# Tuning a minibinder along an aromatic strand of a DUF4261 protein

A lone glycine interrupts a run of aromatic residues in the first strand of our target, a DUF4261 domain-containing protein from Gammaproteobacteria. An 87-residue minibinder is modelled against this strand.

Target sequence: MTMLFYGFDKYEVEGVAGVWMRTYGAQAYGLPDFAALAEGHHEGERYSGVFNNILAYLRQSGAAMAAGHTMQIGETTYMKLREPAENEYYLQGPGTTLVAELIESDQVNH

Starting binder: NSINIENPAAIEEEIEELEEELAELLAKLPKNEERYHELEFYAYDDNGNRVRIALTIPSTKDVELIDQIISVAFRIIQRKFELKIAQ

Structure prediction before any mutation:
Amino acid sequence: MTMLFYGFDKYEVEGVAGVWMRTYGAQAYGLPDFAALAEGHHEGERYSGVFNNILAYLRQSGAAMAAGHTMQIGETTYMKLREPAENEYYLQGPGTTLVAELIESDQVNH
Amino acid sequence: NSINIENPAAIEEEIEELEEELAELLAKLPKNEERYHELEFYAYDDNGNRVRIALTIPSTKDVELIDQIISVAFRIIQRKFELKIAQ
Repeated sequence: MTMLFYGFDKYEVEGVAGVWMRTYGAQAYGLPDFAALAEGHHEGERYSGVFNNILAYLRQSGAAMAAGHTMQIGETTYMKLREPAENEYYLQGPGTTLVAELIESDQVNH
Repeated sequence: NSINIENPAAIEEEIEELEEELAELLAKLPKNEERYHELEFYAYDDNGNRVRIALTIPSTKDVELIDQIISVAFRIIQRKFELKIAQ
């Protein structure tokens, strides 16, 4: 039996273009939460699906993710994880949050 | 009943107290703000039990207040889910 408690937060921040999408509550499973800056609500909704799938995978597999890791979210689409910047105070939560950013394919080579 | 589970009425009472706490926190939010948090909270299991809460609240620079609101909402969905499986 698996019981999941988690949340999603879509919001705009003054002075930041776009819509942040973040998960909330993954620390209950010993996992990080994820955040991404979307161009609008449609892309934000897509990221919620991506993060839901990644969290489910991590919880089932026992794998870990950290800043500096790259994750594949599509056939040719990748995101790189980083820690929140110091001025990104609005991403704070009860546990670790990792910011996911789209990267160019040549950055995946490493 | 051989299992030691909480009285559903007691869980309902706690949910009411949490919803009052949430209302007090929401009253501290700015009015007429153009930017919003669209919050969604989920609880579900492999047995088909599911509870969802959605909440739209105005933004504020007071990130601690936002975190408090999210925390209380999260506790509410936990208790609502526990109420559902206790019945």

The binder's first strand pairs with the target's through backbone hydrogen bonds to Leu4, Tyr6, Phe8 and Lys10, passing the glycine, Gly7, on the way. Its second helix lies against target Met3, Phe5, Tyr24 and Tyr89, and a loop reaches target Glu12 and Glu14.

All structures and shifts in binding here are computed, with no measurement to confirm them. Each mutant is compared with the baseline, the best design up to that point, and every swap is in the binder.

## His37→Arg and Gln78→Lys

His37, on the binder's strand, hydrogen-bonds to target Asp9 and packs against Asp9 and Tyr11. Gln78, on the helix, rests on target Phe5. Together the swaps are predicted to be severely damaging. Arg37 forms a salt bridge with Asp9 but also approaches the like-charged target Arg22, while Lys78 stays on Phe5. The new bridge may be a poor substitute for histidine's fit, though this mutant cannot separate the two swaps.

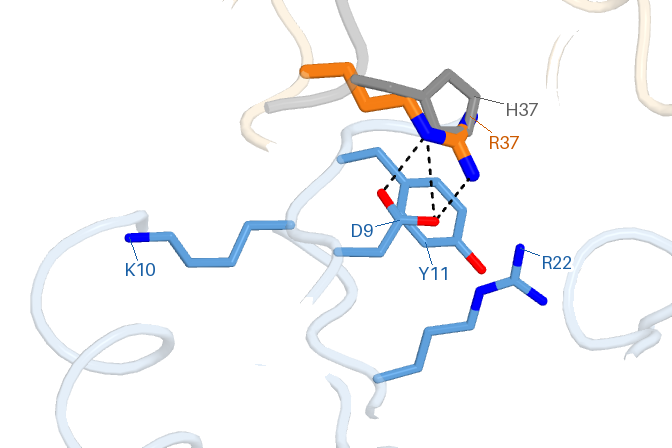
His37→Arg beside target Asp9, Lys10, Tyr11 and Arg22, with the old side chain gray, the new one orange and target residues blue. In every panel, a dashed line is a polar contact in that particular model; the text goes by what most predictions agree on, which may be fewer bonds.

## His37→Arg and Glu38→Asp

The same histidine swap is paired with a shortening of its neighbor Glu38, which holds target Lys10 through backbone hydrogen bonding, packing and a salt bridge. This mutant ranks lower. Asp38 keeps the backbone bond and packing, loses the salt bridge and hydrogen-bonds to target His41. Arg37 again sits between Asp9 and Arg22, and is a suspect because both mutants share it.

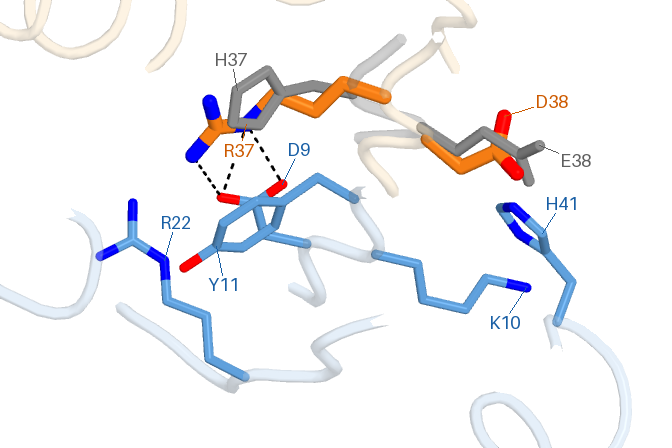
His37→Arg and Glu38→Asp with target Asp9, Lys10, Tyr11, Arg22 and His41.

## Arg35→Lys and Asn47→Asp

Binder Arg35 lies across target Glu12 and Glu14, forming a salt bridge with the latter, while Asn47 only grazes target Met1. The pair comes out behind in the prediction. Lys35 bridges to Glu12 and lets go of Glu14, and Asp47 remains peripheral. Keeping the positive charge may matter less than spanning both glutamates, although the added acid could also contribute.

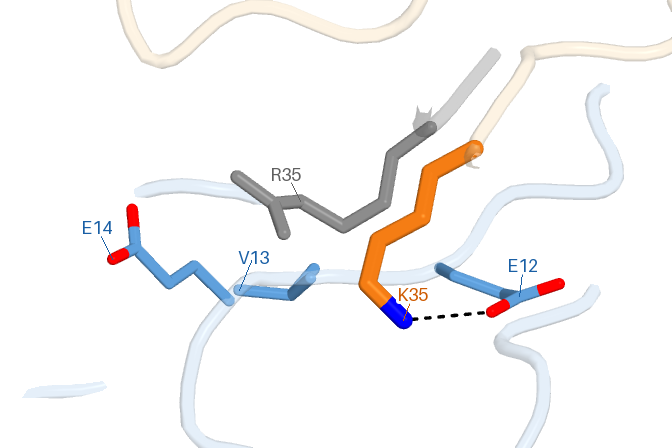
Arg35→Lys near target Glu12, Val13 and Glu14.

## Arg35→Val

Here the arginine covering target Glu12 and Glu14 gives way to a short, branched side chain. The swap is predicted to weaken binding greatly. The model finds no reliable placement for the binder, so there are no new contacts to read. Valine plausibly lacks the reach to cover the two glutamates.

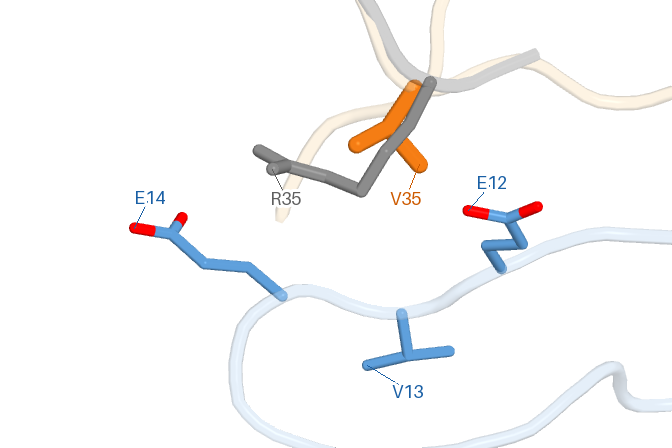
Arg35→Val with target Glu12, Val13 and Glu14.

## Arg35→Asp and Leu39→Tyr

This mutant reverses the charge facing target Glu12 and Glu14 and enlarges binder Leu39, which packs on target Asp9. It ranks far lower, and again the pose is too uncertain to interpret. A short acid facing two glutamates seems a poor match, but the tyrosine may share the responsibility.

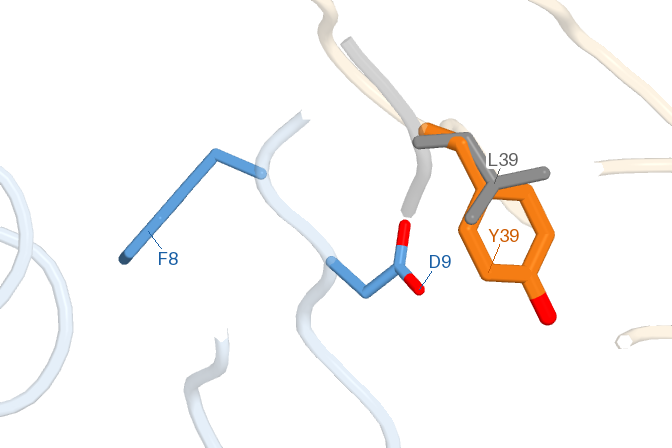
Leu39→Tyr next to target Phe8 and Asp9.

## Asp67→Tyr and Gln78→Lys

On the binder's helix, Asp67 makes only glancing contact with target Arg22, Tyr24 and Gln92, and Gln78 sits on target Phe5. The combination is predicted to be beneficial, and both swaps enter the baseline.

Tyr67 packs on target Gln92 and Gly93 and hydrogen-bonds to their backbone, while Lys78 retains Phe5. Binder Phe41 and Phe74 now reach target Gly7. In exchange, binder Tyr42, Val63 and Phe81 lose their packing on target Tyr6, Tyr89 and Phe5, respectively. A long ring with a polar tip suits an exposed loop backbone, making tyrosine the likelier contributor, though it is not tested alone.

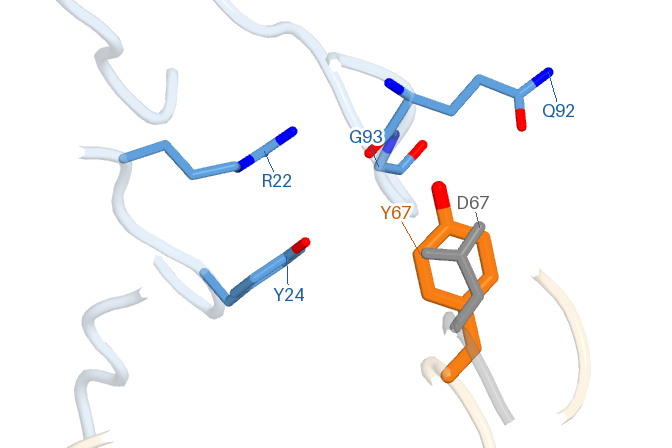
Asp67→Tyr among target Arg22, Tyr24, Gln92 and Gly93.

## Phe74→Ser

Binder Phe74 lies against target Phe5, Tyr6, Gly7, Tyr24 and Gly25. Replacing it with serine is predicted to be deleterious. Ser74 just brushes Tyr24, and binder Phe41 shifts from Gly7 to Tyr24. Glycines leave room for a ring to lie close to the backbone, and serine probably leaves that space unfilled.

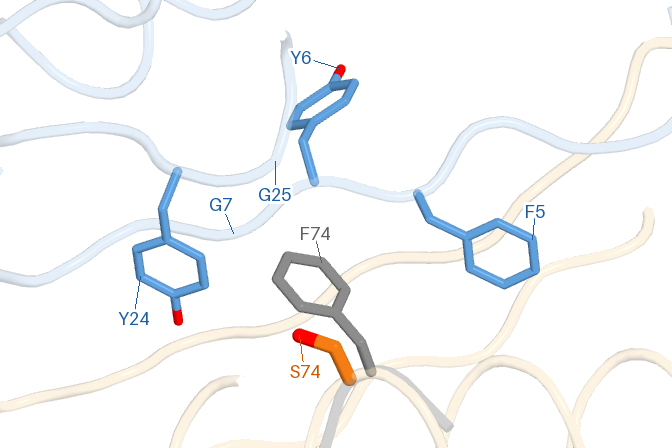
Phe74→Ser over target Phe5, Tyr6, Gly7, Tyr24 and Gly25.

## Arg35→Tyr and Ile70→Val

In the current baseline, Arg35 packs along target Glu12, Val13 and Glu14, and Ile70 touches target Tyr24. This mutant comes out ahead in the prediction, so both swaps are kept. Tyr35 covers both glutamates, Val70 still meets Tyr24, and binder Val63 regains target Tyr89.

Position 35 evidently can do without a positive charge. A large, flat group spanning both glutamates would fit all the variants there, but the gain could also come from the smaller residue at 70.

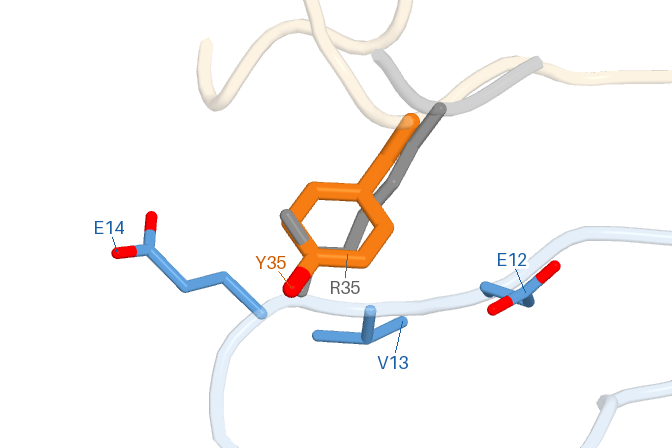
Arg35→Tyr alongside target Glu12, Val13 and Glu14.

## Tyr44→Phe and Phe81→Glu

Binder Tyr44 packs on target Leu4 and pairs with its backbone, and Phe81 packs on target Met3. The prediction puts this double mutant far behind. Phe44 leaves Leu4 for target Asn52, and Glu81 finds no lasting partner. Binder Tyr67 loses its hydrogen bonds to the target loop, though it picks up packing on Pro94, and binder Tyr42 regains target Tyr6. Putting a charge beside Met3 may unsettle this end of the interface, but either swap could be involved.

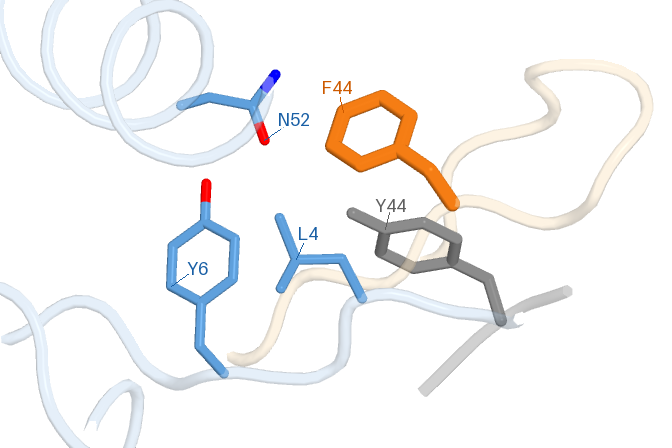
Tyr44→Phe with target Leu4, Tyr6 and Asn52, the old binder laid onto the new pose.

## Glu38→Asp

Now the binder glutamate that pairs with target Lys10, through both backbone and side chain, is shortened by itself. The change is predicted to be neutral, and the baseline keeps Glu38. Asp38 gives up the salt bridge and packing but retains the backbone hydrogen bond. Strand pairing therefore seems to be this position's main job, which casts more suspicion on Arg37 in the earlier pair.

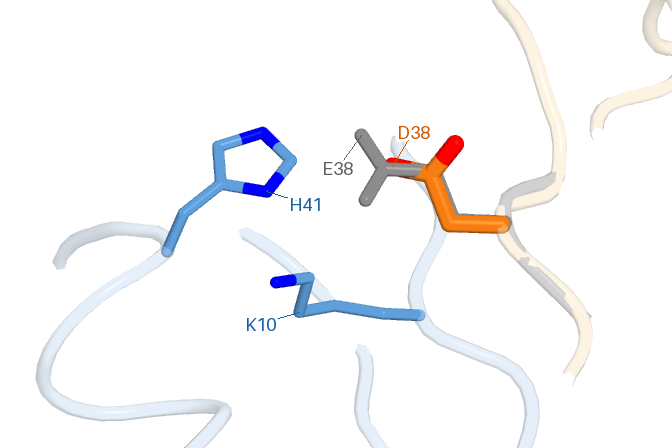
Glu38→Asp near target Lys10 and His41.

## Tyr44→Ser

This swap removes the binder ring that packs on target Leu4, at a position also hydrogen-bonded to the Leu4 backbone. It is predicted to be advantageous, and Ser44 joins the baseline. Serine keeps the backbone bond without the packing, and binder Tyr42 recovers its contact with target Tyr6. A smaller side chain may let the neighboring ring settle. Phe44 also allowed that contact, however, so preserving the strand pairing probably matters too.

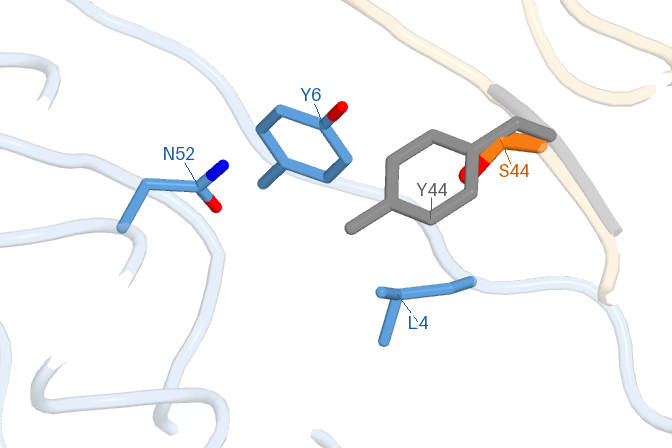
Tyr44→Ser with target Leu4, Tyr6 and Asn52.

## His37→Arg and Tyr42→His

Both positions lie on the binder's strand: His37 meets target Asp9 and Tyr11, while Tyr42 pairs with the backbone of target Tyr6 and packs on Tyr6 and Phe8. The swaps are predicted to weaken binding. His42 preserves the tyrosine's contacts, whereas Arg37 trades the hydrogen bond and packing on Asp9 for a salt bridge. Binder Glu82 also loses its contact with target Met3. The altered fit at 37 looks the more likely cause.

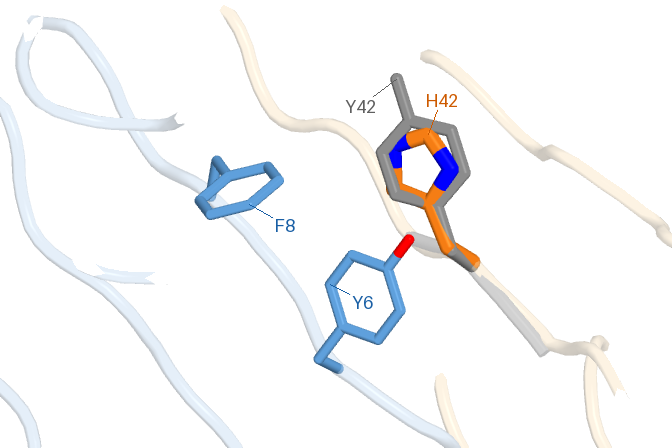
Tyr42→His against target Tyr6 and Phe8.

## His37→Arg and Val63→Leu

The swap opposite target Asp9 and Tyr11 now comes with an enlargement of binder Val63, which rests on target Tyr89. The result ranks much lower. Arg37 bridges to Asp9 and hydrogen-bonds to target Tyr24, while Leu63 moves to target Gln92. Binder Lys61 loses Tyr89 too, and Glu82 loses target Met3, although binder Asp45 gains target Met1. Leaving Tyr89 uncovered may add to any cost of the arginine.

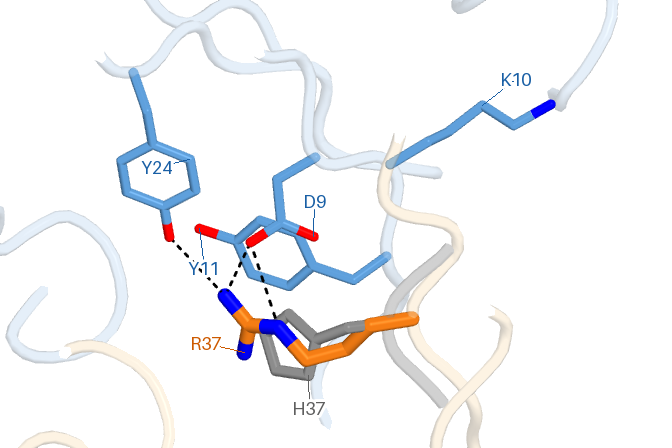
His37→Arg with target Asp9, Lys10, Tyr11 and Tyr24.

## Tyr42→His

Taken alone, this swap puts a smaller ring where binder Tyr42 meets target Tyr6 and Phe8. It is predicted to be tolerated, with essentially no change, and Tyr42 stays. Histidine makes the same backbone bond and packs on both aromatics, suggesting that either flat ring will serve.

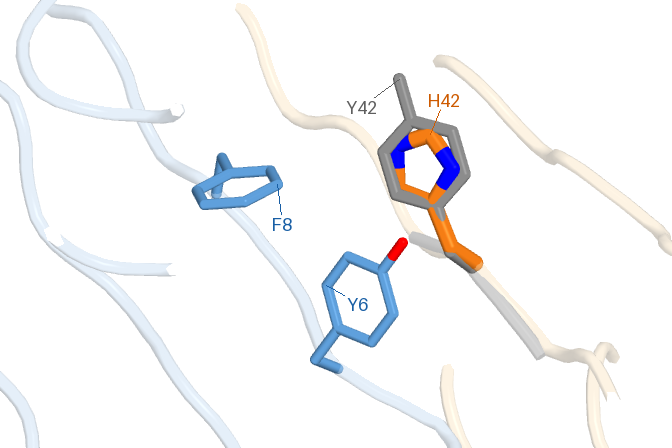
Tyr42→His between target Tyr6 and Phe8.

## His37→Arg

With no companion swap, arginine replaces the histidine that hydrogen-bonds to target Asp9 and packs on Asp9 and Tyr11. On its own it is predicted to be deleterious. Arg37 forms the salt bridge and keeps Tyr11 but no longer packs on Asp9. No close approach to target Arg22 appears here, so that repulsion cannot be the whole explanation. More likely, the compact ring fits this spot better than a long, flexible cation.

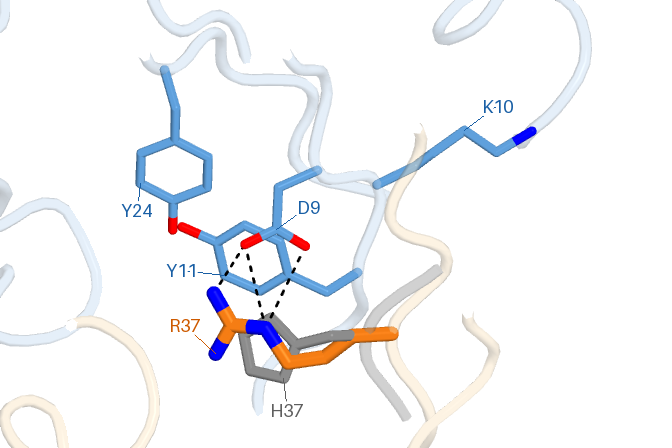
His37→Arg among target Asp9, Lys10, Tyr11 and Tyr24.

## His37→Asp and Tyr67→Arg

An acid replaces the binder histidine facing target Asp9 and Tyr11, and arginine replaces the tyrosine bonded to the backbone of target Gln92 and Gly93. The pair is predicted to be highly damaging, and no trustworthy pose emerges. Asp37 would presumably repel Asp9, and Arg67 may not reproduce the ring's fit on the loop, but their effects cannot be told apart.

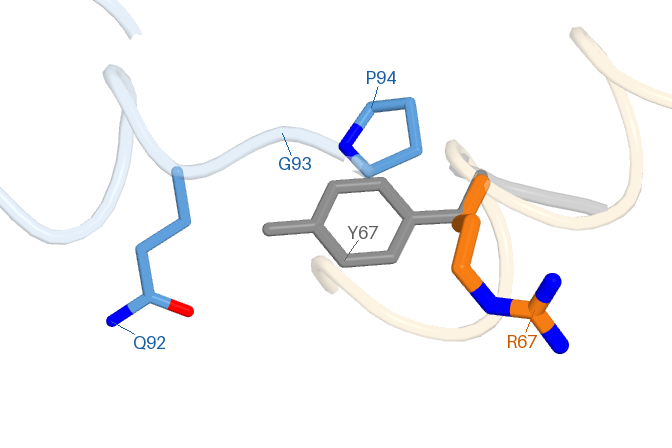
Tyr67→Arg near target Gln92, Gly93 and Pro94, the mutant laid onto the earlier design's pose.

## Phe81→Arg

Binder Phe81, near the end of the helix, packs on target Met3. The arginine mutant comes out far behind in the prediction. Arg81 still touches Met3, and neighboring Glu82 loses that contact, which hardly explains so large a drop. Since the mutant with glutamate here also fares badly, the position probably needs a nonpolar ring, whether for Met3 or for the binder's own packing.

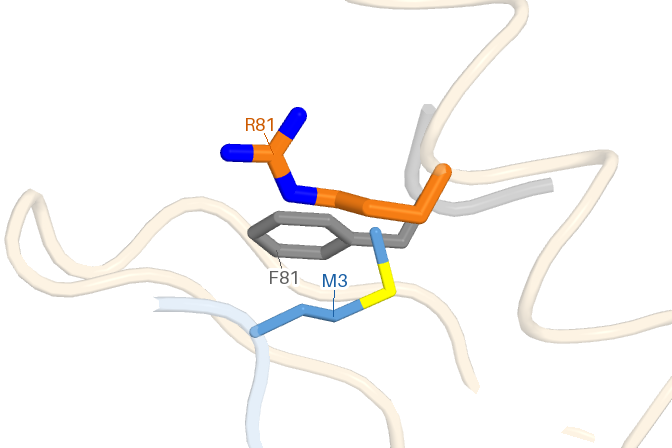
Phe81→Arg beside target Met3.

## The resulting design

The best design is the baseline carrying Arg35→Tyr, Tyr44→Ser, Asp67→Tyr, Ile70→Val and Gln78→Lys. It ranks far above the starting binder, and its interface is predicted with confidence.

Final binder: NSINIENPAAIEEEIEELEEELAELLAKLPKNEEYYHELEFYASDDNGNRVRIALTIPSTKDVELIYQIVSVAFRIIKRKFELKIAQ

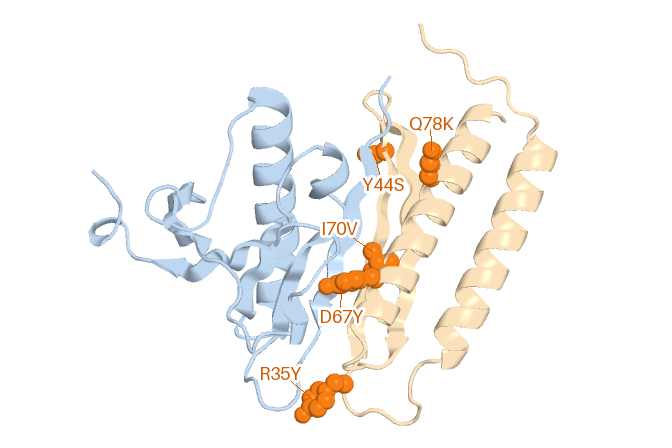
The whole final complex, with the target pale blue, the binder pale orange and side chains that differ from the start as orange spheres.

## What this target wants

The predictions favor a binder strand paired with the target's backbone from Leu4 to Lys10. Along it, they prefer histidine at binder position 37, against target Asp9 and Tyr11, and a small serine at 44. Position 38 accepts either acid, and 42 either tyrosine or histidine. In the preceding loop, a large, flat side chain at 35 spanning target Glu12 and Glu14 appears to suit best.

On the binder's helix, the models favor Phe74 over the patch around target Gly7 and Phe81 beside target Met3. Tyr67 against the target's Gln92–Gly93 backbone, Val70 on target Tyr24 and Lys78 on target Phe5 belong to the best design, though each arrives with another swap. Val63 keeps target Tyr89 covered.

The predictions argue against short side chains at 35, shrinking Phe74, a charge at 81 and arginine at 37, even with its salt bridge. Across this site, they seem to reward close fit and intact strand pairing more than added charge pairs.